Design review of a nanobody against a MarR family regulator

The target is a DNA-binding MarR family transcriptional regulator from Pseudomonadota: MTSTSTFPTVLRELLRTHQAFLAYAATHVHTLDLTLPQYDIIITLGDTPGMTFKKLGEKTLITKGTLTGVISRLEDKGLVQRVASETDGRSQIVRLTATGEALYERTFPEHLVFINRIFNDYSPEDVENLESALLRLHETVTTLRSNGSGKLADETDE

The starting binder is a nanobody, numbered sequentially along its chain: QVQLVESGGGLVQAGGTLKLSCAASGSISRLNFLAWYRQAPGKQRELVASILNDGSISYADSVKGRFTISKDNAENTLYLRMNSLKPEDTAVYYCKALRFSYGDLEAYWGQGTQVTVSS

Co-folded model of the target and the binder:
Amino acid sequence: MTSTSTFPTVLRELLRTHQAFLAYAATHVHTLDLTLPQYDIIITLGDTPGMTFKKLGEKTLITKGTLTGVISRLEDKGLVQRVASETDGRSQIVRLTATGEALYERTFPEHLVFINRIFNDYSPEDVENLESALLRLHETVTTLRSNGSGKLADETDE
Amino acid sequence: QVQLVESGGGLVQAGGTLKLSCAASGSISRLNFLAWYRQAPGKQRELVASILNDGSISYADSVKGRFTISKDNAENTLYLRMNSLKPEDTAVYYCKALRFSYGDLEAYWGQGTQVTVSS
């Protein structure tokens, strides 16, 4: 049985779906007077004692080149703060302020409802099958990148 | 960061009832997806039932009408009540939670609890 020529179609739909999802999520976030990167930091910090810039970069979709600027704008809004690390006084921890925590607690369940509408017509099995396929693809790409291209770009950005 | 611990499994005769619990170490009201999965020996793990943050509930066809998923936000606990149990329900049952963030896949799994249904 010959394979189909579905490769370009799959990559096209992956990229288009990513862009469409981010645009959809941003519509709710913009009603909060926030940008999606700003909200990404808020929800990533929610229910945590805070984390370093490095860990925030690993846990958000924000590029390292823009992370400091996004955090500074959130500081200006009074939603996050920087504090010295308990274990290393030279490194800084970013955490939500009381105002940022209140915003997170008030808005995150509503945001989850907004995002969940994407899957209203999906069964739990449909969602799990999609997740499994995407995870497998992500692992394949990540493995090929590590095996074939040497060091990751992250080491050169330090 | 969320820990999940299942309990309530055991040996039961066909037609019997069990109630599984999954205790979470943190607030479940801010988790996007809560679910029960099961895995029988030699088979792939399969979704049994799920509940979304908005209260939407779904079941696998094989358990509809027999199983009931529920949660208690105040106690941070997910439940699965299993009625009319059949030998084919024999499996390790796992609790799963998903904490949504845009840049990180945070799926949390419990250790599993064995359910054995004898003829």

The site is mostly helical. Target residues F21, A25, L36, I43 and L61 form a hydrophobic patch bordered by D40, K59 and H111, and the binder's CDR3 loop lies against it. CDR1 and CDR2 meet a neighbouring surface that includes target D47 and the stretch from Y104 to N116. All structures and outcomes here are computed predictions, untested by experiment. Each step mutates the parent sequence, meaning the best binder so far.

Step 1 is R99L/L105K, in CDR3. R99 hydrogen bonds to the backbone of target I43 and G46, while L105 has no consistent contact. The variant is predicted to associate far less readily than the parent sequence and is dropped. It has no reliable binding pose. Leucine cannot supply arginine's hydrogen bonds, a plausible cause, though L105K may contribute.

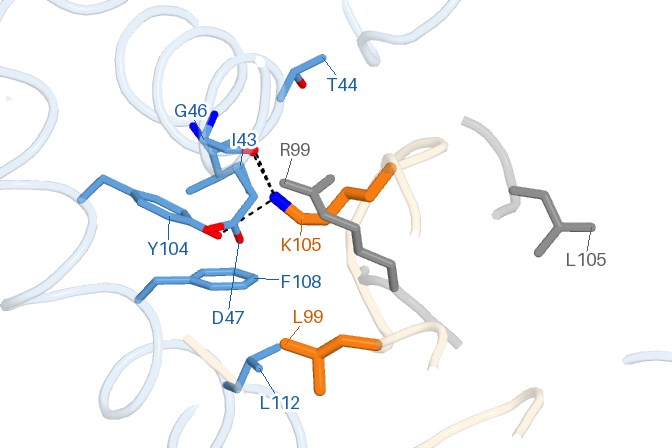
R99L/L105K near target I43, G46 and D47, with old side chains gray, new ones orange and target residues blue. Here and below, any dashes link polar atoms that lie close in one sampled model; some don't hold up in repeat predictions, and the text doesn't count them.

Step 2 is Y102K. This CDR3 tyrosine rests against target F21, A25, L36, D40, I43 and L61 and hydrogen bonds to H111. The predicted outcome is a large loss of binding, so Y102 stays. The variant cannot be placed with confidence, probably because a flexible, charged side chain is a poor substitute for a ring among hydrophobic residues.

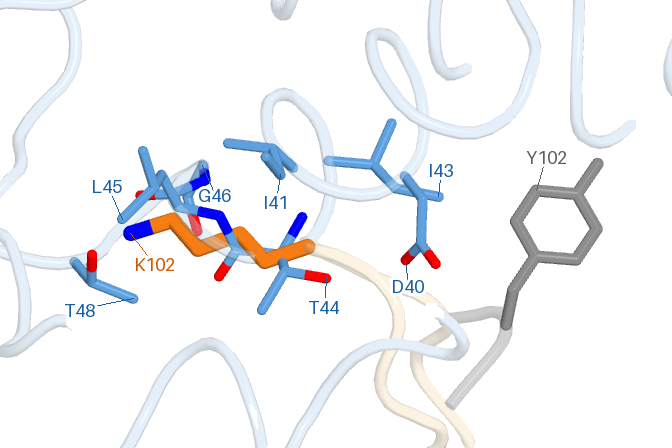
Y102K laid onto the parent pose, near target D40, I43 and T44.

Step 3 is Y59F/G103S. Binder Y59, in CDR2, has no steady contact, and G103, in CDR3, grazes target D40 and E58 through L61. With both introduced, the nanobody becomes a tighter binder in the prediction and takes over as the parent sequence. S103 hydrogen bonds to the backbone of target K59 and sits against T60, while binder F59 remains uninvolved. Binder R30 gains contact with target P109, and binder D104 loses its salt bridge to K59. The serine's new bond is the likelier source of the gain, but neither mutation is tested alone.

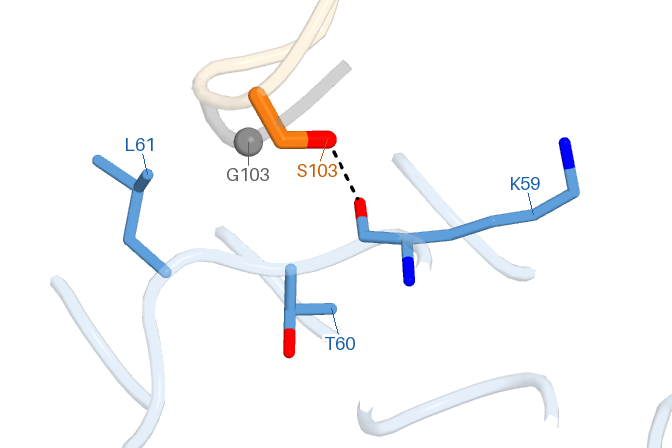
G103S beside target K59, T60 and L61.

Step 4 is L31F/L98V. L31, in CDR1, brushes target L112, and L98, in CDR3, makes no lasting contact. The computed binding outlook is strongly negative, and both leucines stay. No dependable pose emerges, and such sparse contacts do not explain the loss.

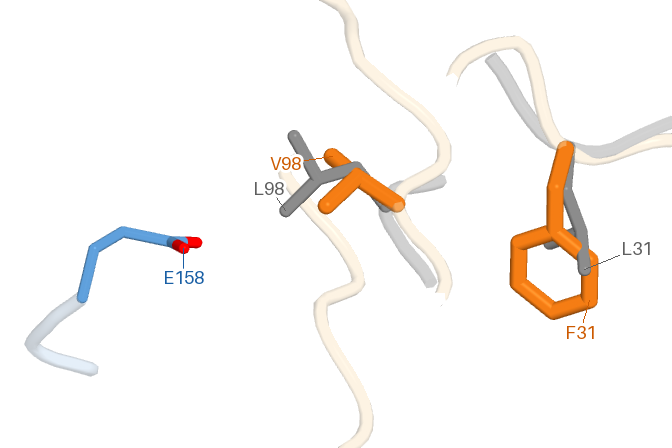
L31F/L98V laid onto the parent pose, with target E158.

Step 5 is R30H, in CDR1. The arginine forms a salt bridge with target D47 and lies along Y104, E105, F108 and P109. The variant is predicted to bind more strongly and becomes the parent sequence. H30 hydrogen bonds to target D47, Y104 and E105 while still touching F108 and P109. Binder R99 now forms a salt bridge with D47, though binder F100 loses contact with F108. A compact ring that can donate and accept hydrogen bonds seems to suit this partly polar, partly aromatic surface.

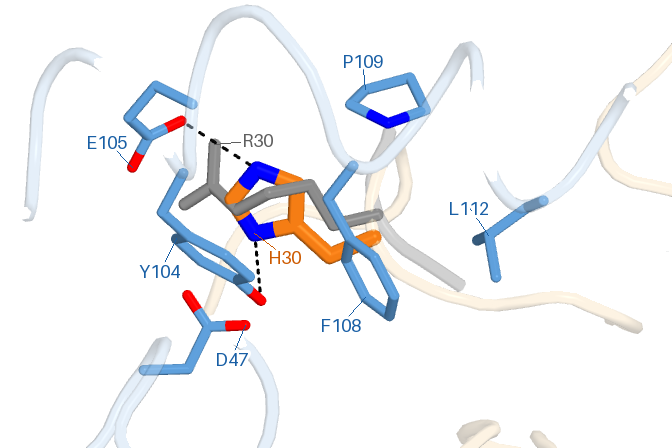
R30H among target D47, Y104, E105, F108 and P109.

Step 6 is S29N, at a CDR1 serine that skims target P109 and L112. The variant is expected to associate about as readily as the parent sequence, which is retained. The asparagine touches the same residues just as lightly, which probably explains the lack of change.

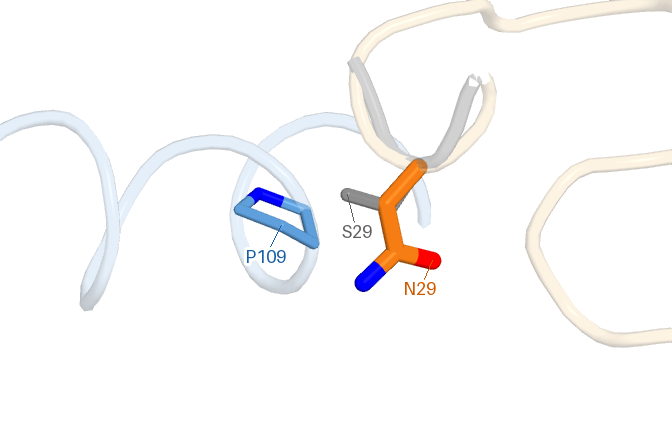
S29N beside target P109.

Step 7 is L31I/D54R. L31 lightly touches target L112, and D54, in CDR2, lightly touches target V113. The modelled outcome is a loss of binding, and the pair is dropped. The nanobody shifts, with R54 forming a salt bridge to target E101 and backbone-mediated hydrogen bonds with D47 and T48, while I31 has no steady partner. Binder N32, F33 and N53 gain contacts, but H30 loses its hydrogen bonds to target D47 and Y104. The new interactions may not repay those they displace.

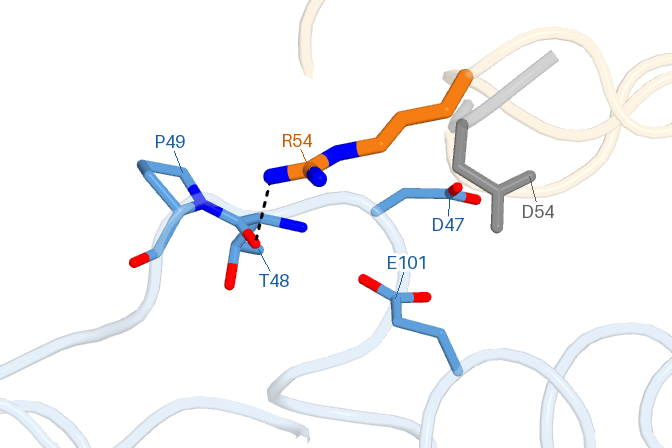
D54R near target D47, T48 and E101, with the parent binder laid onto the new pose.

Step 8 is N53Y, at a CDR2 asparagine resting on target L112. Once it is introduced, the nanobody becomes a much weaker predicted binder, so the parent sequence stands. The tyrosine reaches target L112, V113 and N116. Binder H30 trades packing against target D47 for E105, and binder F100 regains F108. These contacts do not readily explain the loss, although the ring may be too bulky here.

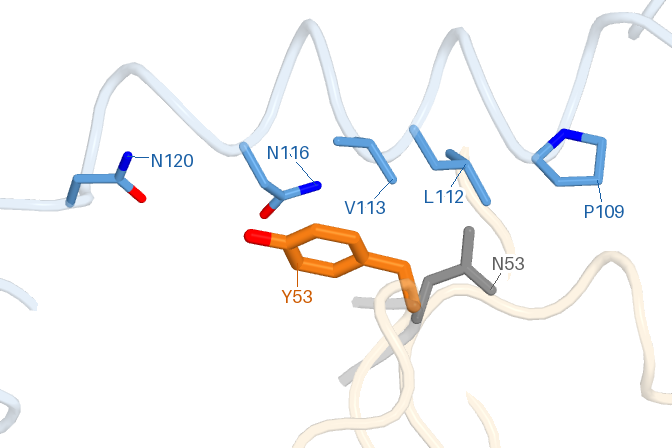
N53Y beside target L112, V113 and N116.

Step 9 is L31Y, replacing the leucine that grazes target L112. The predicted binding outlook is strongly negative, and L31 stays. The tyrosine finds no steady contact. Binder H30 loses its hydrogen bond to target Y104 and binder F100 leaves target F21, although binder D104 regains its salt bridge to K59. A larger residue may distort CDR1 and unsettle its neighbours.

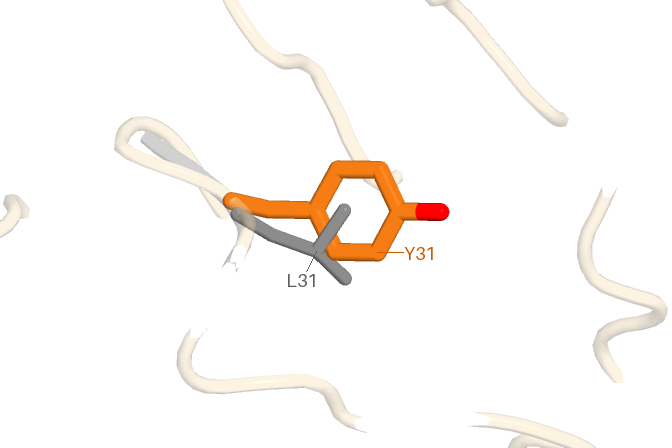
L31Y with the parent binder laid onto the new pose and no target residue close enough to draw.

Step 10 is H30R/R99L. H30 hydrogen bonds to target D47, Y104 and E105. R99 bonds to target Y104 and the backbone of I43 and G46, pairs with D47 and leans on F108. The variant is predicted to bind far less strongly and is discarded. Its pose is uncertain. Both mutations probably damage the polar network around target D47.

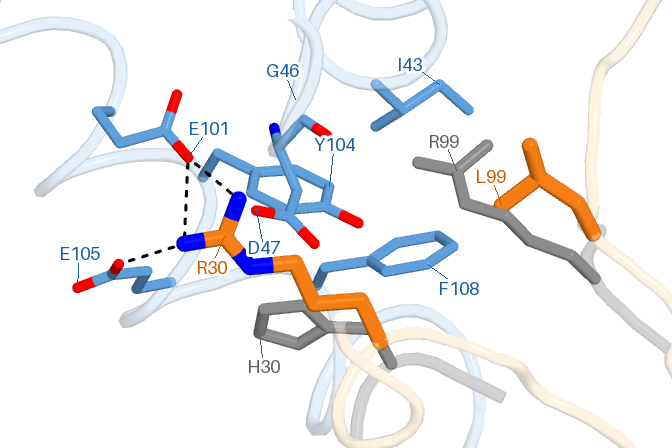
H30R/R99L near target I43, G46, D47 and Y104.

Step 11 is Y102I, replacing the ring that contacts target A25, L36, D40, I43 and L61 and bonds to H111. The variant is expected to associate far less readily and is set aside. It has no convincing pose. Hydrophobicity alone appears insufficient, since isoleucine lacks tyrosine's reach, flat face and hydroxyl.

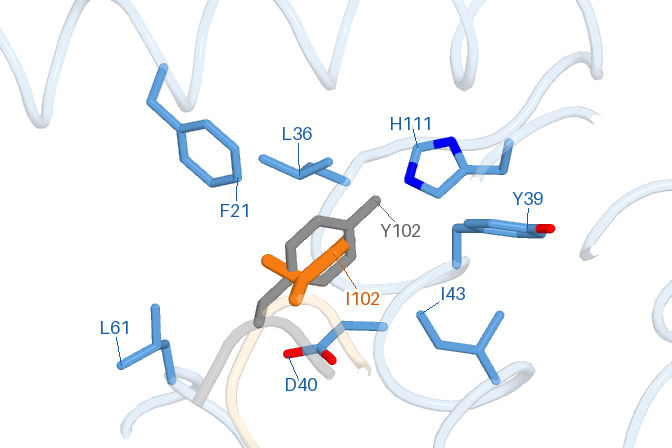
Y102I among target L36, D40, I43, L61 and H111.

Step 12 is H30G/Y102R, changing both the histidine bonded to target D47, Y104 and E105 and the tyrosine in the hydrophobic patch. The computed outcome is a large loss of binding, and neither mutation is kept. No reliable complex results. Glycine removes a bonding side chain and arginine brings charge to the patch, so either could be responsible.

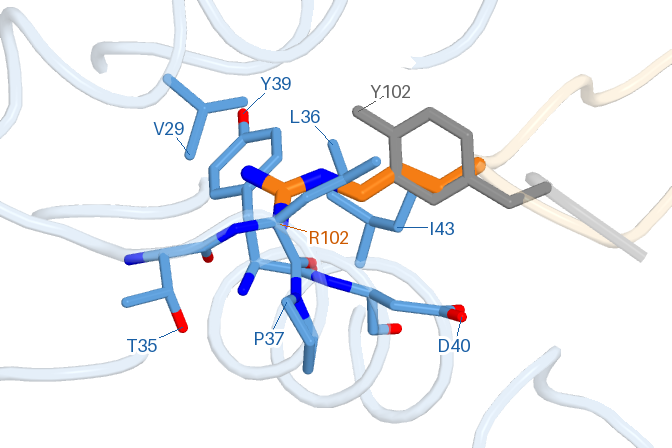
Y102R laid onto the parent pose, near target L36, Y39, D40 and I43.

Step 13 is Y102N, at the tyrosine that spans the patch to target H111. With it, the nanobody is predicted to become a far weaker binder, and Y102 stays. The pose is unresolved. Asparagine can form hydrogen bonds but is probably too short and polar to cover target L36, I43 and L61.

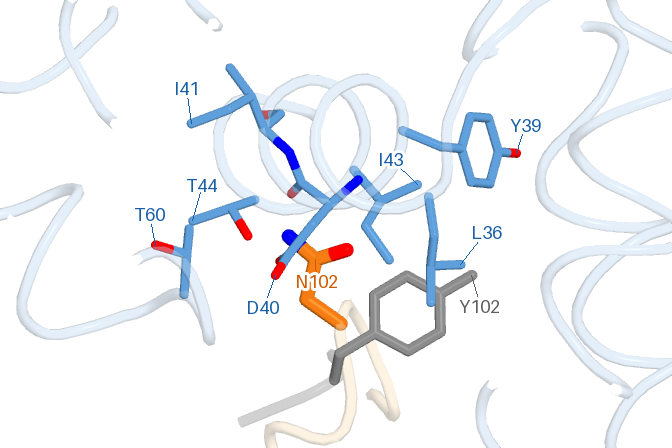
Y102N laid onto the parent pose, near target L36, D40 and I43.

Step 14 is S101P, at a CDR3 serine in marginal contact with target I43 and K59. The modelled binding outlook is strongly negative, so the serine remains. The variant cannot be positioned reliably. Proline restricts the backbone and may prevent the loop from presenting the flanking F100 and Y102.

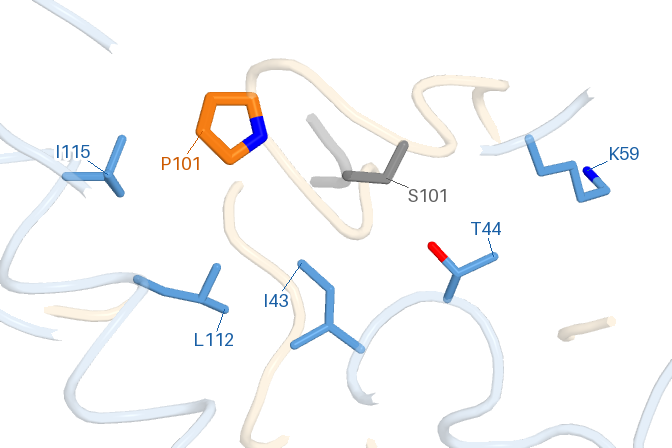
S101P laid onto the parent pose, near target I43, T44 and K59.

Step 15 is L31Y/R99S. L31 brushes target L112, while R99 engages target I43, G46, D47, Y104 and F108. The variant is predicted to bind far less strongly and is dropped. No trustworthy pose is found. L31Y is damaging alone, so the cost of R99S cannot be separated, though serine is unlikely to span arginine's partners.

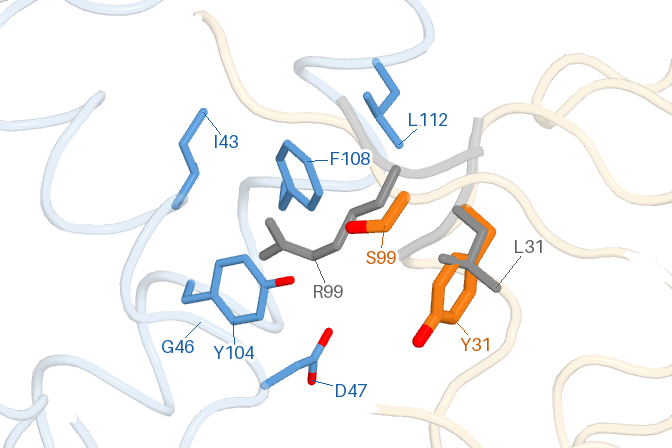
L31Y/R99S with target I43, G46, D47, Y104 and L112.

Step 16 is S29N/N53I. S29 skims target P109 and L112, and N53 rests on L112. The variant is predicted to associate more readily and becomes the parent sequence. N29 settles against target P109 and I53 against L112 and V113, while binder E106 loses its salt bridge to target K59. Since S29N alone changes little, the gain probably depends on isoleucine matching this hydrophobic helix face, perhaps with help from N29.

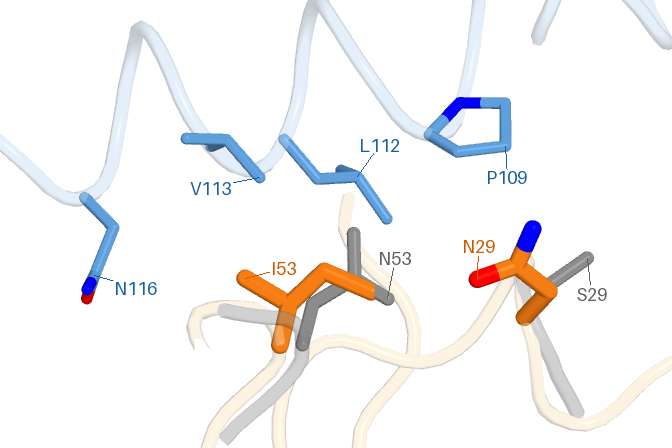
S29N/N53I beside target P109, L112, V113 and N116.

Step 17 is S27F/F100K. S27, in CDR1, just reaches target E105, and F100, in CDR3, nestles against target F21, I43 and L112. The predicted outcome is a large loss of binding, and the pair is rejected. The variant has no clear pose. Placing lysine among hydrophobic residues is the likelier cause, but S27F is not ruled out.

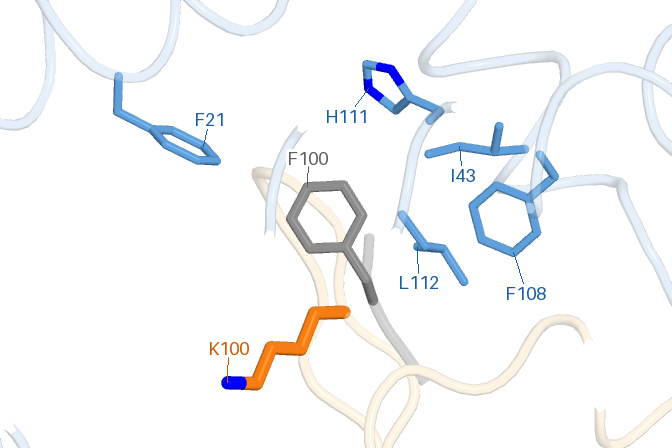
F100K laid onto the parent pose, among target F21, I43, F108 and L112.

The best design carries S29N/R30H/N53I/Y59F/G103S and is predicted to bind far better than the start, with a confidently modelled interface: QVQLVESGGGLVQAGGTLKLSCAASGSINHLNFLAWYRQAPGKQRELVASILIDGSISFADSVKGRFTISKDNAENTLYLRMNSLKPEDTAVYYCKALRFSYSDLEAYWGQGTQVTVSS

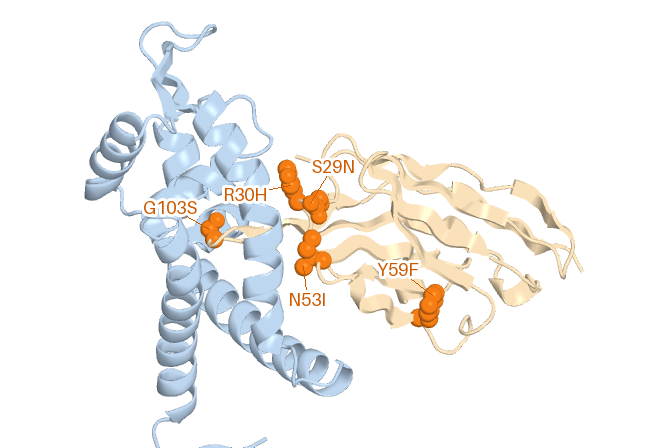
The whole final complex, with the target pale blue, the binder pale orange and the side chains that differ from the start as orange spheres.

The predictions favor a binder that covers the target's hydrophobic patch with aromatic rings and surrounds target D47 with hydrogen bonds. The evidence is clearest for binder Y102, which packs into the patch and bonds to target H111, and which lysine, isoleucine and asparagine each fail to replace. Binder F100 and R99 also appear central, though they are only changed alongside other residues. At binder position 30, histidine is preferred to arginine. Around this core, the favored binder has a compact hydrophobic residue at 53 against target L112 and V113, and a small hydrogen bond donor at 103 facing the backbone of target K59. Salt bridges to K59 seem dispensable. The predictions argue against charge at binder positions 100 and 102, proline at 101, and tyrosine at 31 or 53, even where the larger ring touches more of the target.